Mutations in a nanobody designed against Bacillota guanylate kinase

Target sequence: MKNKGLLIVLSGPSGVGKGTICEKLVGARDDISVSVSVTTRKPRVIDKEGVTYFFRSRSEFEEMIKANKFLEWAEYSGNYYGTPVELIDEKLERGEDVILEIEVQGALKVLGKRKDALSVFVAPPDEEALYARLRNRGTETEEQIEKRIKAAEEELKHKNKYDYIVVNDVLEDAVVEIERIIKNEKEKDAK

Starting nanobody (VHH) sequence: QVQLVESGGGLVQPGGSLRLSCAASGFTFSNSAMTWVRQAPGKGPEWIAVIAPDGAFDRTDSTKGRFTISRDNAKNTLYLQMTSLKPEDTALYYCAKIFLPHDEIFYRGPGTQVTVSS

Here is the predicted structure of the unmutated complex.
Amino acid sequence: MKNKGLLIVLSGPSGVGKGTICEKLVGARDDISVSVSVTTRKPRVIDKEGVTYFFRSRSEFEEMIKANKFLEWAEYSGNYYGTPVELIDEKLERGEDVILEIEVQGALKVLGKRKDALSVFVAPPDEEALYARLRNRGTETEEQIEKRIKAAEEELKHKNKYDYIVVNDVLEDAVVEIERIIKNEKEKDAK
Amino acid sequence: QVQLVESGGGLVQPGGSLRLSCAASGFTFSNSAMTWVRQAPGKGPEWIAVIAPDGAFDRTDSTKGRFTISRDNAKNTLYLQMTSLKPEDTALYYCAKIFLPHDEIFYRGPGTQVTVSS
């Protein structure tokens, strides 16, 4: 008797540690994965098809839009990015949990379409701690840092739209809390 | 506890070379993408290079191919080979763990100072 996997929407401002949390979550289990997005940007040397992104032409992406192949998609900086729904649903049907690590706007679109999704917002311990991380741990210019701070402020306004808010002060504690949330939600479904 | 400790900086004349090292502990280095970033006085941080677990890498065009990132997974060590150094390369250089595809940096070291002056 095999229950469907859980669709998990994980959001939070840039610099809060979402990617590192995802690495810890998927590193601990073999029945959970992070969704790989489709993009029209050209691959870098470090990119790998099916691992960092699925790389498609603009026309292929637009055909996928018309065929309703995306759970959500957006355009920014001249390129499209989208969450391919078919692979996600295949994994869920096999009992594999799938994490969507996506920005707030994409997450809100998913939450509007998928009432079965579990949503988790990763928040900083306080906003000043986040801004310090963005200024001290970023790879970006001062102009880019200020843009990220503004984007982070906007993303934080939406945290109360999520099922759970998890504060990332100590990474290991945040990971344990998210693992607990997922386990409890899967136990509700198994009843 | 994640630690990243850079070394190999110092004072060097224009045209010289340095090899920066970054010793990593507290995470599975061989499965992690890593990056070098520099910050010059009065400027924002500048990405230099990034390397995947398998050794595939990209680097910024701004250094005109003078800097090469590499890694030794057996020693948990990241490197930056710097050649033909110029005064404008003077900066604090630090390594960091980076999550691809979102290019998120969460752990970084304190950095090592490189000063290029005649």
């Amino acid at each position: 008797m095999k229950n469907k996997g859980l669709l998990i929407v994980l959001s939070g401002p840039s610099g809060v540690g979402k990617g590192t949390i995802c690495e810890k979550l998927v590193g601990a289990r073999d029945d959970i994965s992070v969704s790989v997005s489709v993009t029209t940007r050209k691959p870098r040397v470090i990119d790998k098809e099916g691992v960092t992104y699925f790389f498609r032409s603009r026309s292929e992406f637009e055909e996928m839009i018309k065929a309703n192949k995306f759970l959500e998609w957006a355009e920014y900086s001249g390129n499209y990015y989208g969450t391919p729904v078919e692979l996600i649903d295949e994994k869920l049907e096999r009992g594999e949990d799938v994490i969507l690590e996506i920005e707030v706007q994409g997450a809100l679109k998913v939450l509007g379409k998928r009432k079965d999704a579990l949503s988790v917002f990763v928040a900083p311990p306080d906003e000043e701690a986040l801004y310090a991380r963005l200024r001290n741990r970023g790879t970006e210019t001062e102009e880019q840092i200020e843009k990220r701070i503004k984007a982070a402020e906007e993303e934080l306004k939406h945290k109360n739209k999520y099922d759970y808010i998890v504060v990332n002060d100590v990474l290991e504690d945040a990971v344990v809390e998210i693992e607990r949330i997922i386990k409890n939600e899967k136990e509700k479904d198994a009843k | 506890q994640v630690q990243l400790v850079e070394s190999g900086g110092g004072l060097v004349q224009p045209g010289g070379s340095l090899r920066l090292s970054c010793a990593a502990s507290g995470f599975t280095f061989s499965n992690s993408a890593m990056t070098w970033v520099r910050q010059a006085p009065g400027k924002g941080p500048e990405w230099i290079a990034v390397i995947a677990p398998d050794g595939a890498f990209d680097r910024t065009d701004s250094t005109k191919g003078r800097f090469t990132i590499s890694r030794d997974n057996a020693k948990n060590t990241l490197y930056l080979q710097m050649t033909s150094l110029k005064p404008e390369d003077t900066a604090l250089y630090y390594c960091a763990k980076i999550f691809l595809p979102h290019d998120e940096i969460f752990y970084r070291g304190p950095g090592t100072q490189v000063t290029v002056s005649s």

The site on guanylate kinase combined a glycine-rich stretch and adjoining helix (V16 to E23), a loop bearing R44, V45 and I46, and the nearby T52, E101 and R137. Both chains are numbered sequentially, without an antibody scheme. The binder's CDR2 lay against the target's I46 loop, while CDR3 spanned most of the site. All structures and mutational effects were obtained by computation, and none was measured experimentally. Each trial was made from, and compared with, the best design so far, termed the baseline.

Trial 1 introduced E104S in CDR3, and versus the baseline this variant was predicted to be the weaker binder. Binder E104 had hydrogen-bonded to the backbone of target K18 and G19, despite lying near the like-charged target E101. The variant could not be placed reliably on the target. Backbone amides suit a carboxylate, and the short, neutral serine probably could not engage them as well.

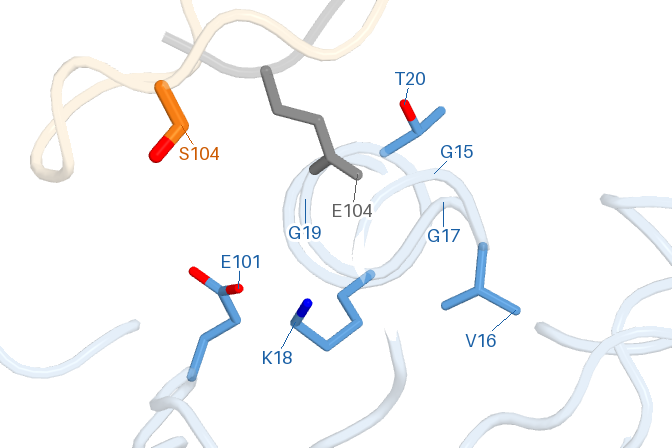
E104S, with the old side chain in gray, the new one in orange, and target residues including K18, G19 and E101 in blue. The close-ups each come from a single predicted structure, whose polar contacts are dashed; the text follows the consensus of the predictions, so the two can differ.

Trial 2, D103Y in CDR3, gave essentially no change in predicted binding. The aspartate's salt bridge with target R44 gave way to a tyrosine lying against target R44, I46 and D47 and hydrogen-bonding to D47. The binder shifted, adding contact with target I46 and T20 but losing, among other things, the hydrogen bonds of its own D58. Gains and losses apparently cancelled, and the baseline was kept.

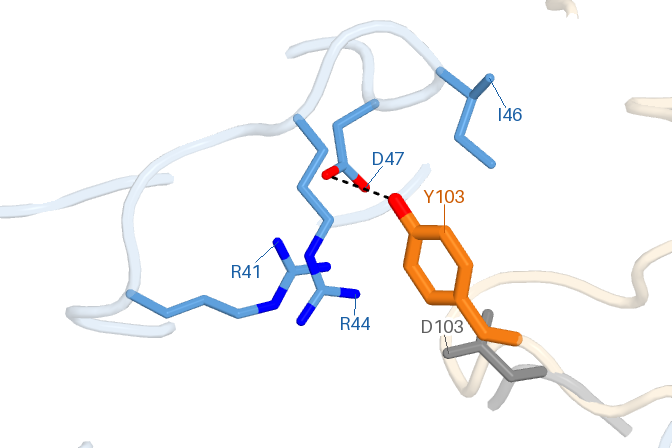
D103Y beside target R41, R44, I46 and D47.

In trial 3, the CDR3 variant K97N/F99N/E104Y, the modelled bond with the target was weaker than in the baseline. Binder K97 had formed a salt bridge with target E23, F99 had covered target G19 and E23, and E104 had bonded to the target backbone. No dependable arrangement emerged for the variant, and the cost could not be divided among the mutations.

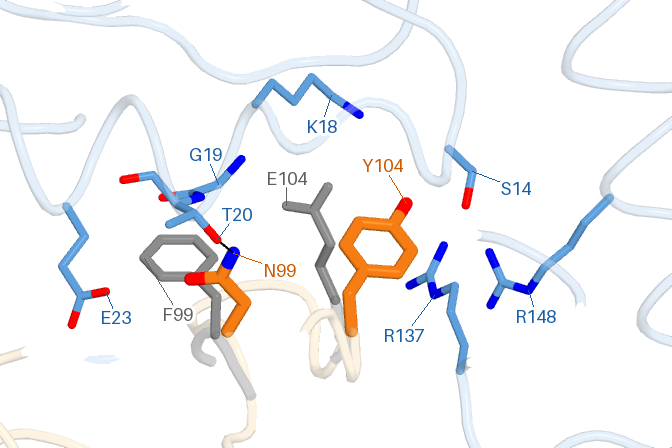
E104Y and F99N with target K18, G19, E23 and R137.

When introduced alone in trial 4, E104Y impaired predicted binding. As with serine, the carboxylate that had engaged target K18 and G19 was gone, and the binder's placement became uncertain. Since both a small and a large neutral residue fared worse, the glutamate's charge and reach together seemed to matter.

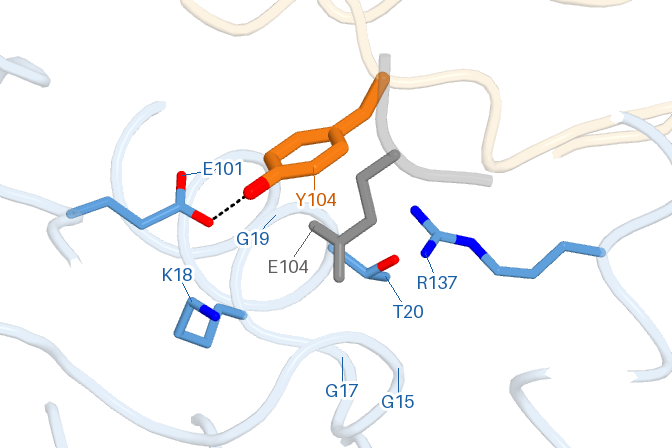
E104Y with target G17, K18, G19 and E101.

With the CDR3 mutation P101H in trial 5, the binder's computed hold on the target was about unchanged. Proline had only grazed target T52 and Y53, and histidine made similarly faint contact with target V34, Y53 and E101. A shift brought binder A33 onto target I46 but broke the backbone hydrogen bonds made by binder D58. The imidazole apparently found no useful partner and was not carried forward.

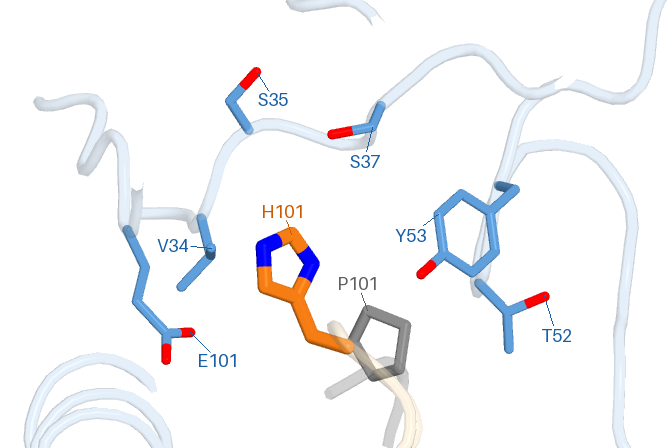
P101H near target V34, T52, Y53 and E101.

Carrying F99Y, P101I and Y107I in CDR3, the trial 6 design was expected to bind more weakly than the baseline. The original aromatic rings at 99 and 107 had rested on the target helix at G19, T20 and E23. Losing the ring at 107 or the proline's backbone restraint might have been responsible, but no trustworthy model of the complex was available to say.

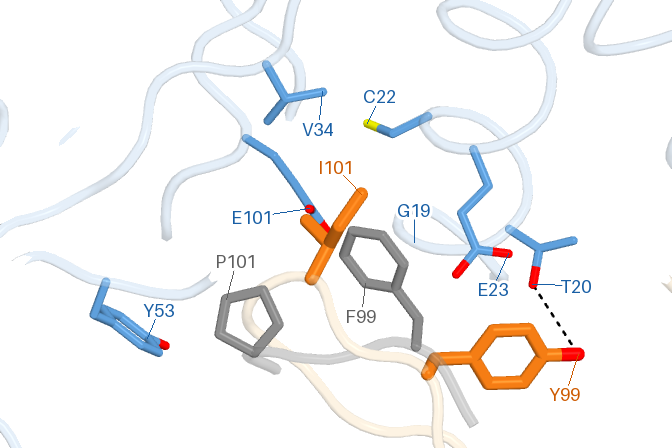
F99Y and P101I with target G19, E23, V34 and Y53.

Trial 7 introduced D58Q in CDR2, and versus the baseline this variant was predicted to be the stronger binder. Aspartate had contacted target R44 and V45 and hydrogen-bonded to the backbone of V45 and I46, whereas glutamine simply leaned on V45, so the local contacts did not explain the gain. The binder also moved: its framework P45 met target G138, its H102 ceased packing against target E101, and its E104 drew away from that same acid. Reduced repulsion may have helped. D58Q entered the baseline.

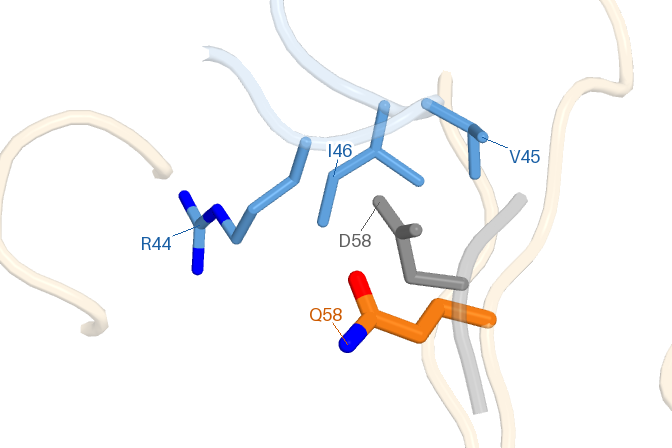
D58Q beside target R44, V45 and I46.

Trial 8, combining L100I, H102Y and I105N in CDR3, gave a far worse predicted binder. L100 had nestled against target I46 and T52, H102 had hydrogen-bonded to target E101, and I105 had lain along target R137. The variant had no well-defined binding position. Altered branching, a bulkier ring or the loss of nonpolar surface could each have contributed.

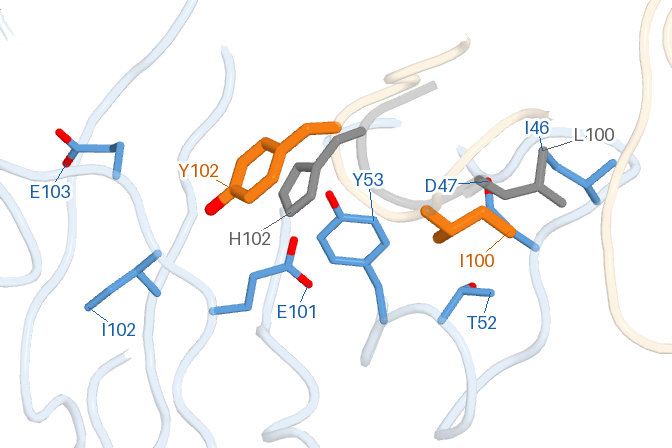
L100I and H102Y with target I46, T52, Y53 and E101.

In trial 9, the G26P/V50Y/E104Y variant, the computed bond with the target was far weaker than in the baseline. G26 in CDR1 had merely brushed target K24, V50 in CDR2 had abutted target I46, and E104 had been hydrogen-bonding to the backbone of target G15, G17 and G19. The new contacts could not be established. E104Y had already been unfavorable alone, although the other mutations may have added to the loss.

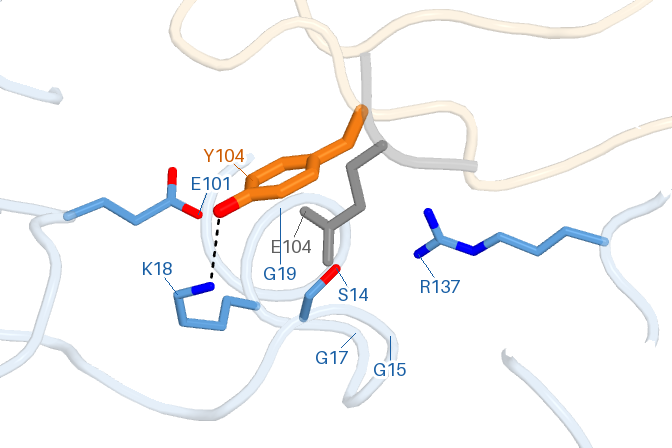
E104Y with target G15, G17, G19 and R137.

When introduced together in trial 10, the CDR3 mutations F99M, D103I and I105R severely impaired predicted binding. They removed the ring on target G19 and the salt bridge to target R44, and put a positive charge where isoleucine had touched target R137. Poorer charge matching with these arginines was a plausible cause, though the variant's geometry remained unresolved.

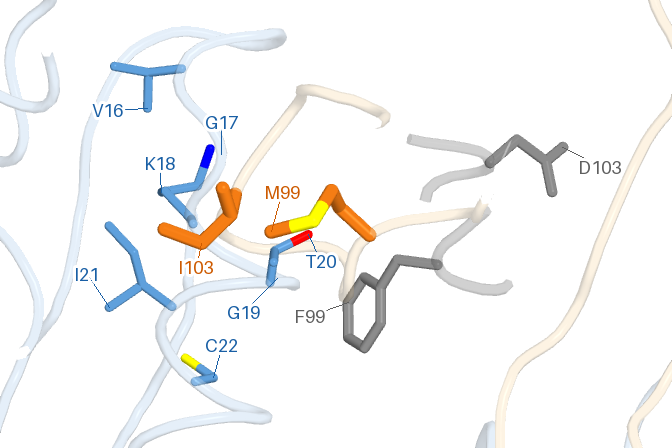
D103I and F99M, laid onto the earlier design's pose, with target V16 to C22.

With F106Q in trial 11, the binder's modelled hold loosened greatly. This CDR3 phenylalanine had sat against target V16, G17 and R133, and with glutamine no convincing complex was obtained. A valine, a glycine backbone and an arginine side chain all offer surfaces for a flat hydrophobic ring, which a flexible polar amide probably covered poorly.

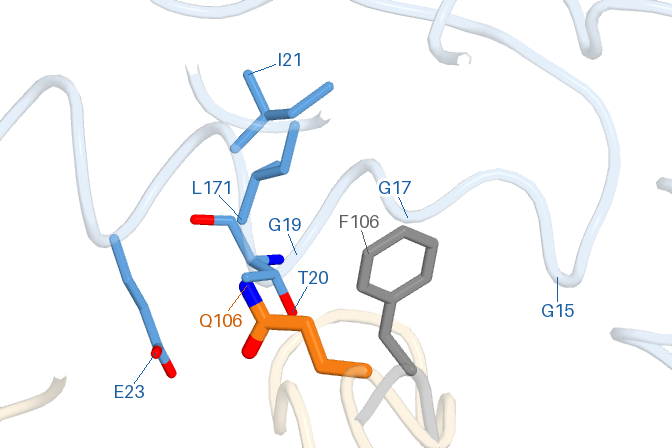
F106Q, laid onto the earlier design's pose, with target G17, G19, T20 and E23.

Carrying F99Y, the trial 12 design was predicted to bind more strongly than the baseline. Phenylalanine had contacted target G19; tyrosine kept that contact, reached target E23 and hydrogen-bonded to target E101. The hydroxyl seemingly supplied a donor for the carboxylate without sacrificing the ring. F99Y joined D58Q in the baseline. It had also been present in trial 6, so a group's outcome was a poor guide to this individual mutation.

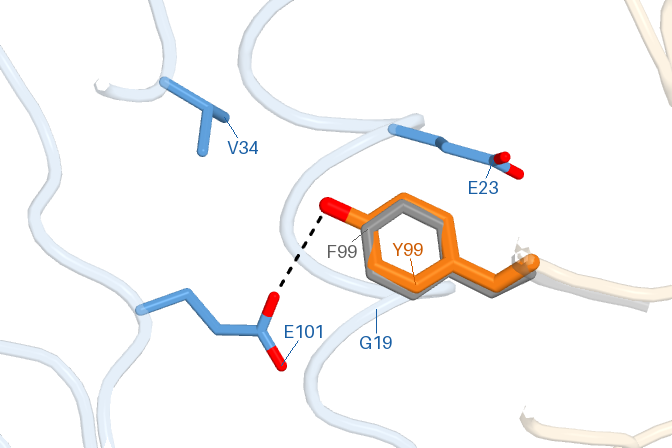
F99Y among target G19, E23, V34 and E101.

Trial 13 combined Q58H, P101V and D103T, and versus the baseline this variant was predicted to be much the weaker binder. Q58 had by then only skimmed the target's R44 to I46 segment, but P101 had engaged target Y53 through packing and a backbone hydrogen bond, and D103 had paired with target R44. The CDR3 mutations were thus the likelier causes, although the variant could not be positioned with confidence.

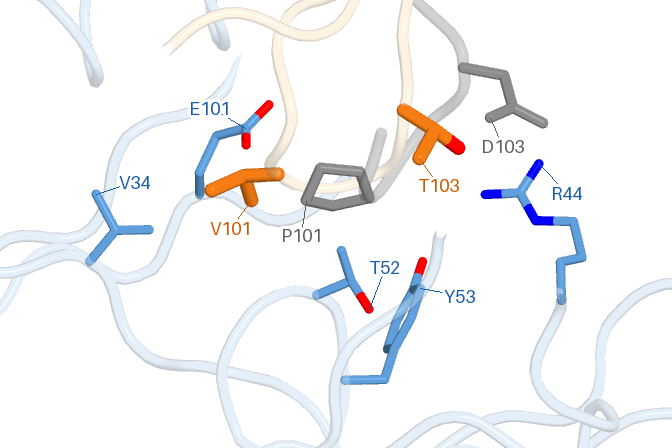
D103T and P101V, laid onto the earlier design's pose, with target R44, T52 and Y53.

Trial 14, with K97Y, I105D and F106T in CDR3, gave a far worse computed binder. The mutations removed the lysine paired with target E23, the isoleucine against target R137 and the ring over target V16, G17 and R133. No reliable binding mode remained. The result agreed with trial 11 in disfavoring a polar residue at 106, without isolating that effect.

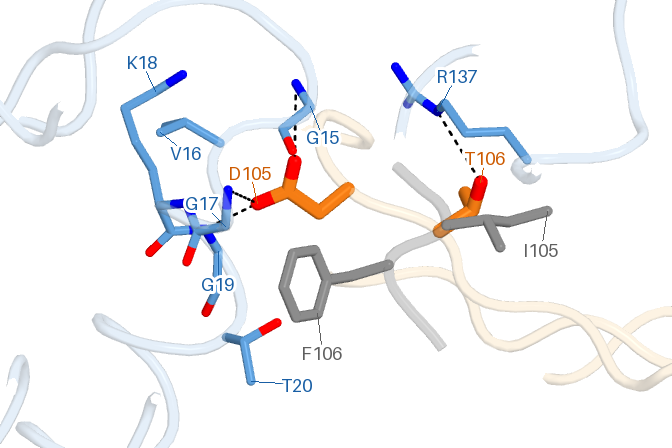
F106T and I105D with target V16, G17 and R137.

In trial 15, the Q58L/H102R/F106L variant, the predicted bond with the target was stronger than in the baseline. L58 fitted against target R44, V45 and I46, which glutamine had scarcely reached. R102 replaced the histidine's hydrogen bond to target E101 with packing and a salt bridge. As the binder shifted, L106 left the phenylalanine's patch for target G19 and E23, its backbone hydrogen-bonding to target T20. Binder A56 and P101 gained contact with target V45 and T52, respectively, while Y99 lost its helix contacts and hydrogen bond, and E104 again approached target E101. Better nonpolar coverage and charge pairing presumably outweighed these costs. No single mutation could be credited, and all three entered the baseline.

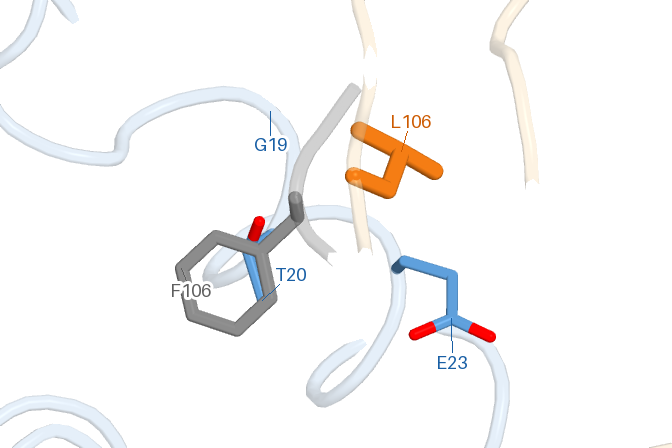
F106L, with the old binder laid onto the new pose, beside target G19, T20 and E23.

When introduced in trial 16, Y99G impaired predicted binding. The tyrosine had retained only a glancing contact with target V34, and glycine made no persistent contact. Elsewhere, binder A56 left target V45, and binder L100 and P101 lost their backbone hydrogen bonds to target R44 and Y53. Glycine may have made CDR3 too flexible to hold those neighbors in place, and Y99 was retained.

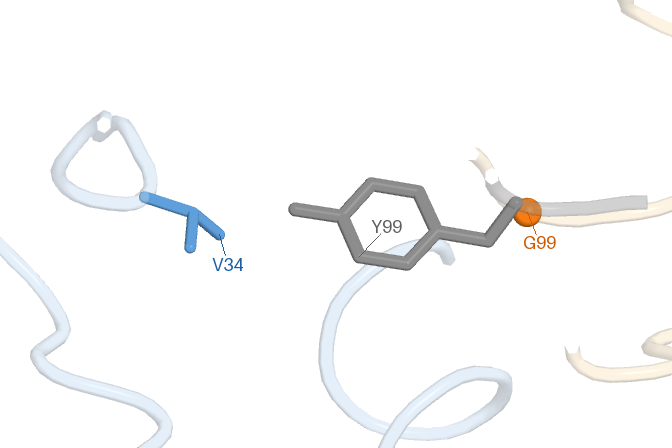
Y99G near target V34.

The best design overall was that of trial 15, which differed from the start by D58L, F99Y, H102R and F106L and was predicted to bind far better.

Final sequence: QVQLVESGGGLVQPGGSLRLSCAASGFTFSNSAMTWVRQAPGKGPEWIAVIAPDGAFLRTDSTKGRFTISRDNAKNTLYLQMTSLKPEDTALYYCAKIYLPRDEILYRGPGTQVTVSS

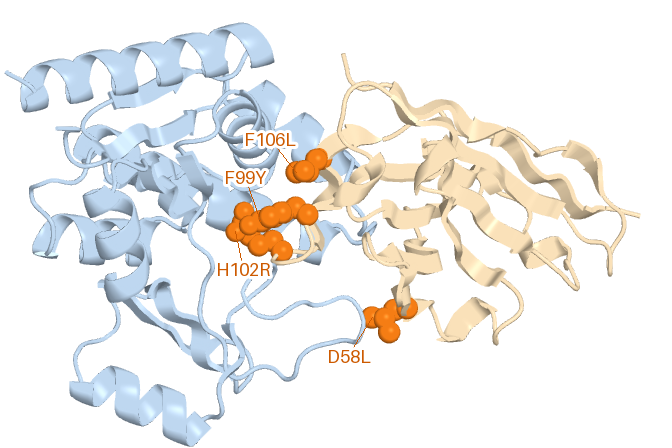
The final complex, with the target in pale blue, the binder in pale orange and the side chains differing from the start as orange spheres.

Overall, the predictions favored a CDR3 that matched the target's charges, with binder K97 opposite target E23, R102 opposite target E101 and D103 opposite target R44, although tyrosine was tolerated at 103. They favored nonpolar residues at binder positions 50, 52, 56, 58 and 100 around target V45 and I46, and proline at 101 against target T52 and Y53. The target helix was best served by a hydrophobic residue at binder position 106 and tyrosine at 107, with tyrosine at 99 probably supporting the loop. Glutamate was preferred at 104, although its early backbone hydrogen bonds were not evident in the final complex. The clearest things to avoid were serine or tyrosine at 104, glutamine at 106 and glycine at 99; combinations that removed the charge at 97 or 103 along with neighboring packing residues were also disfavored.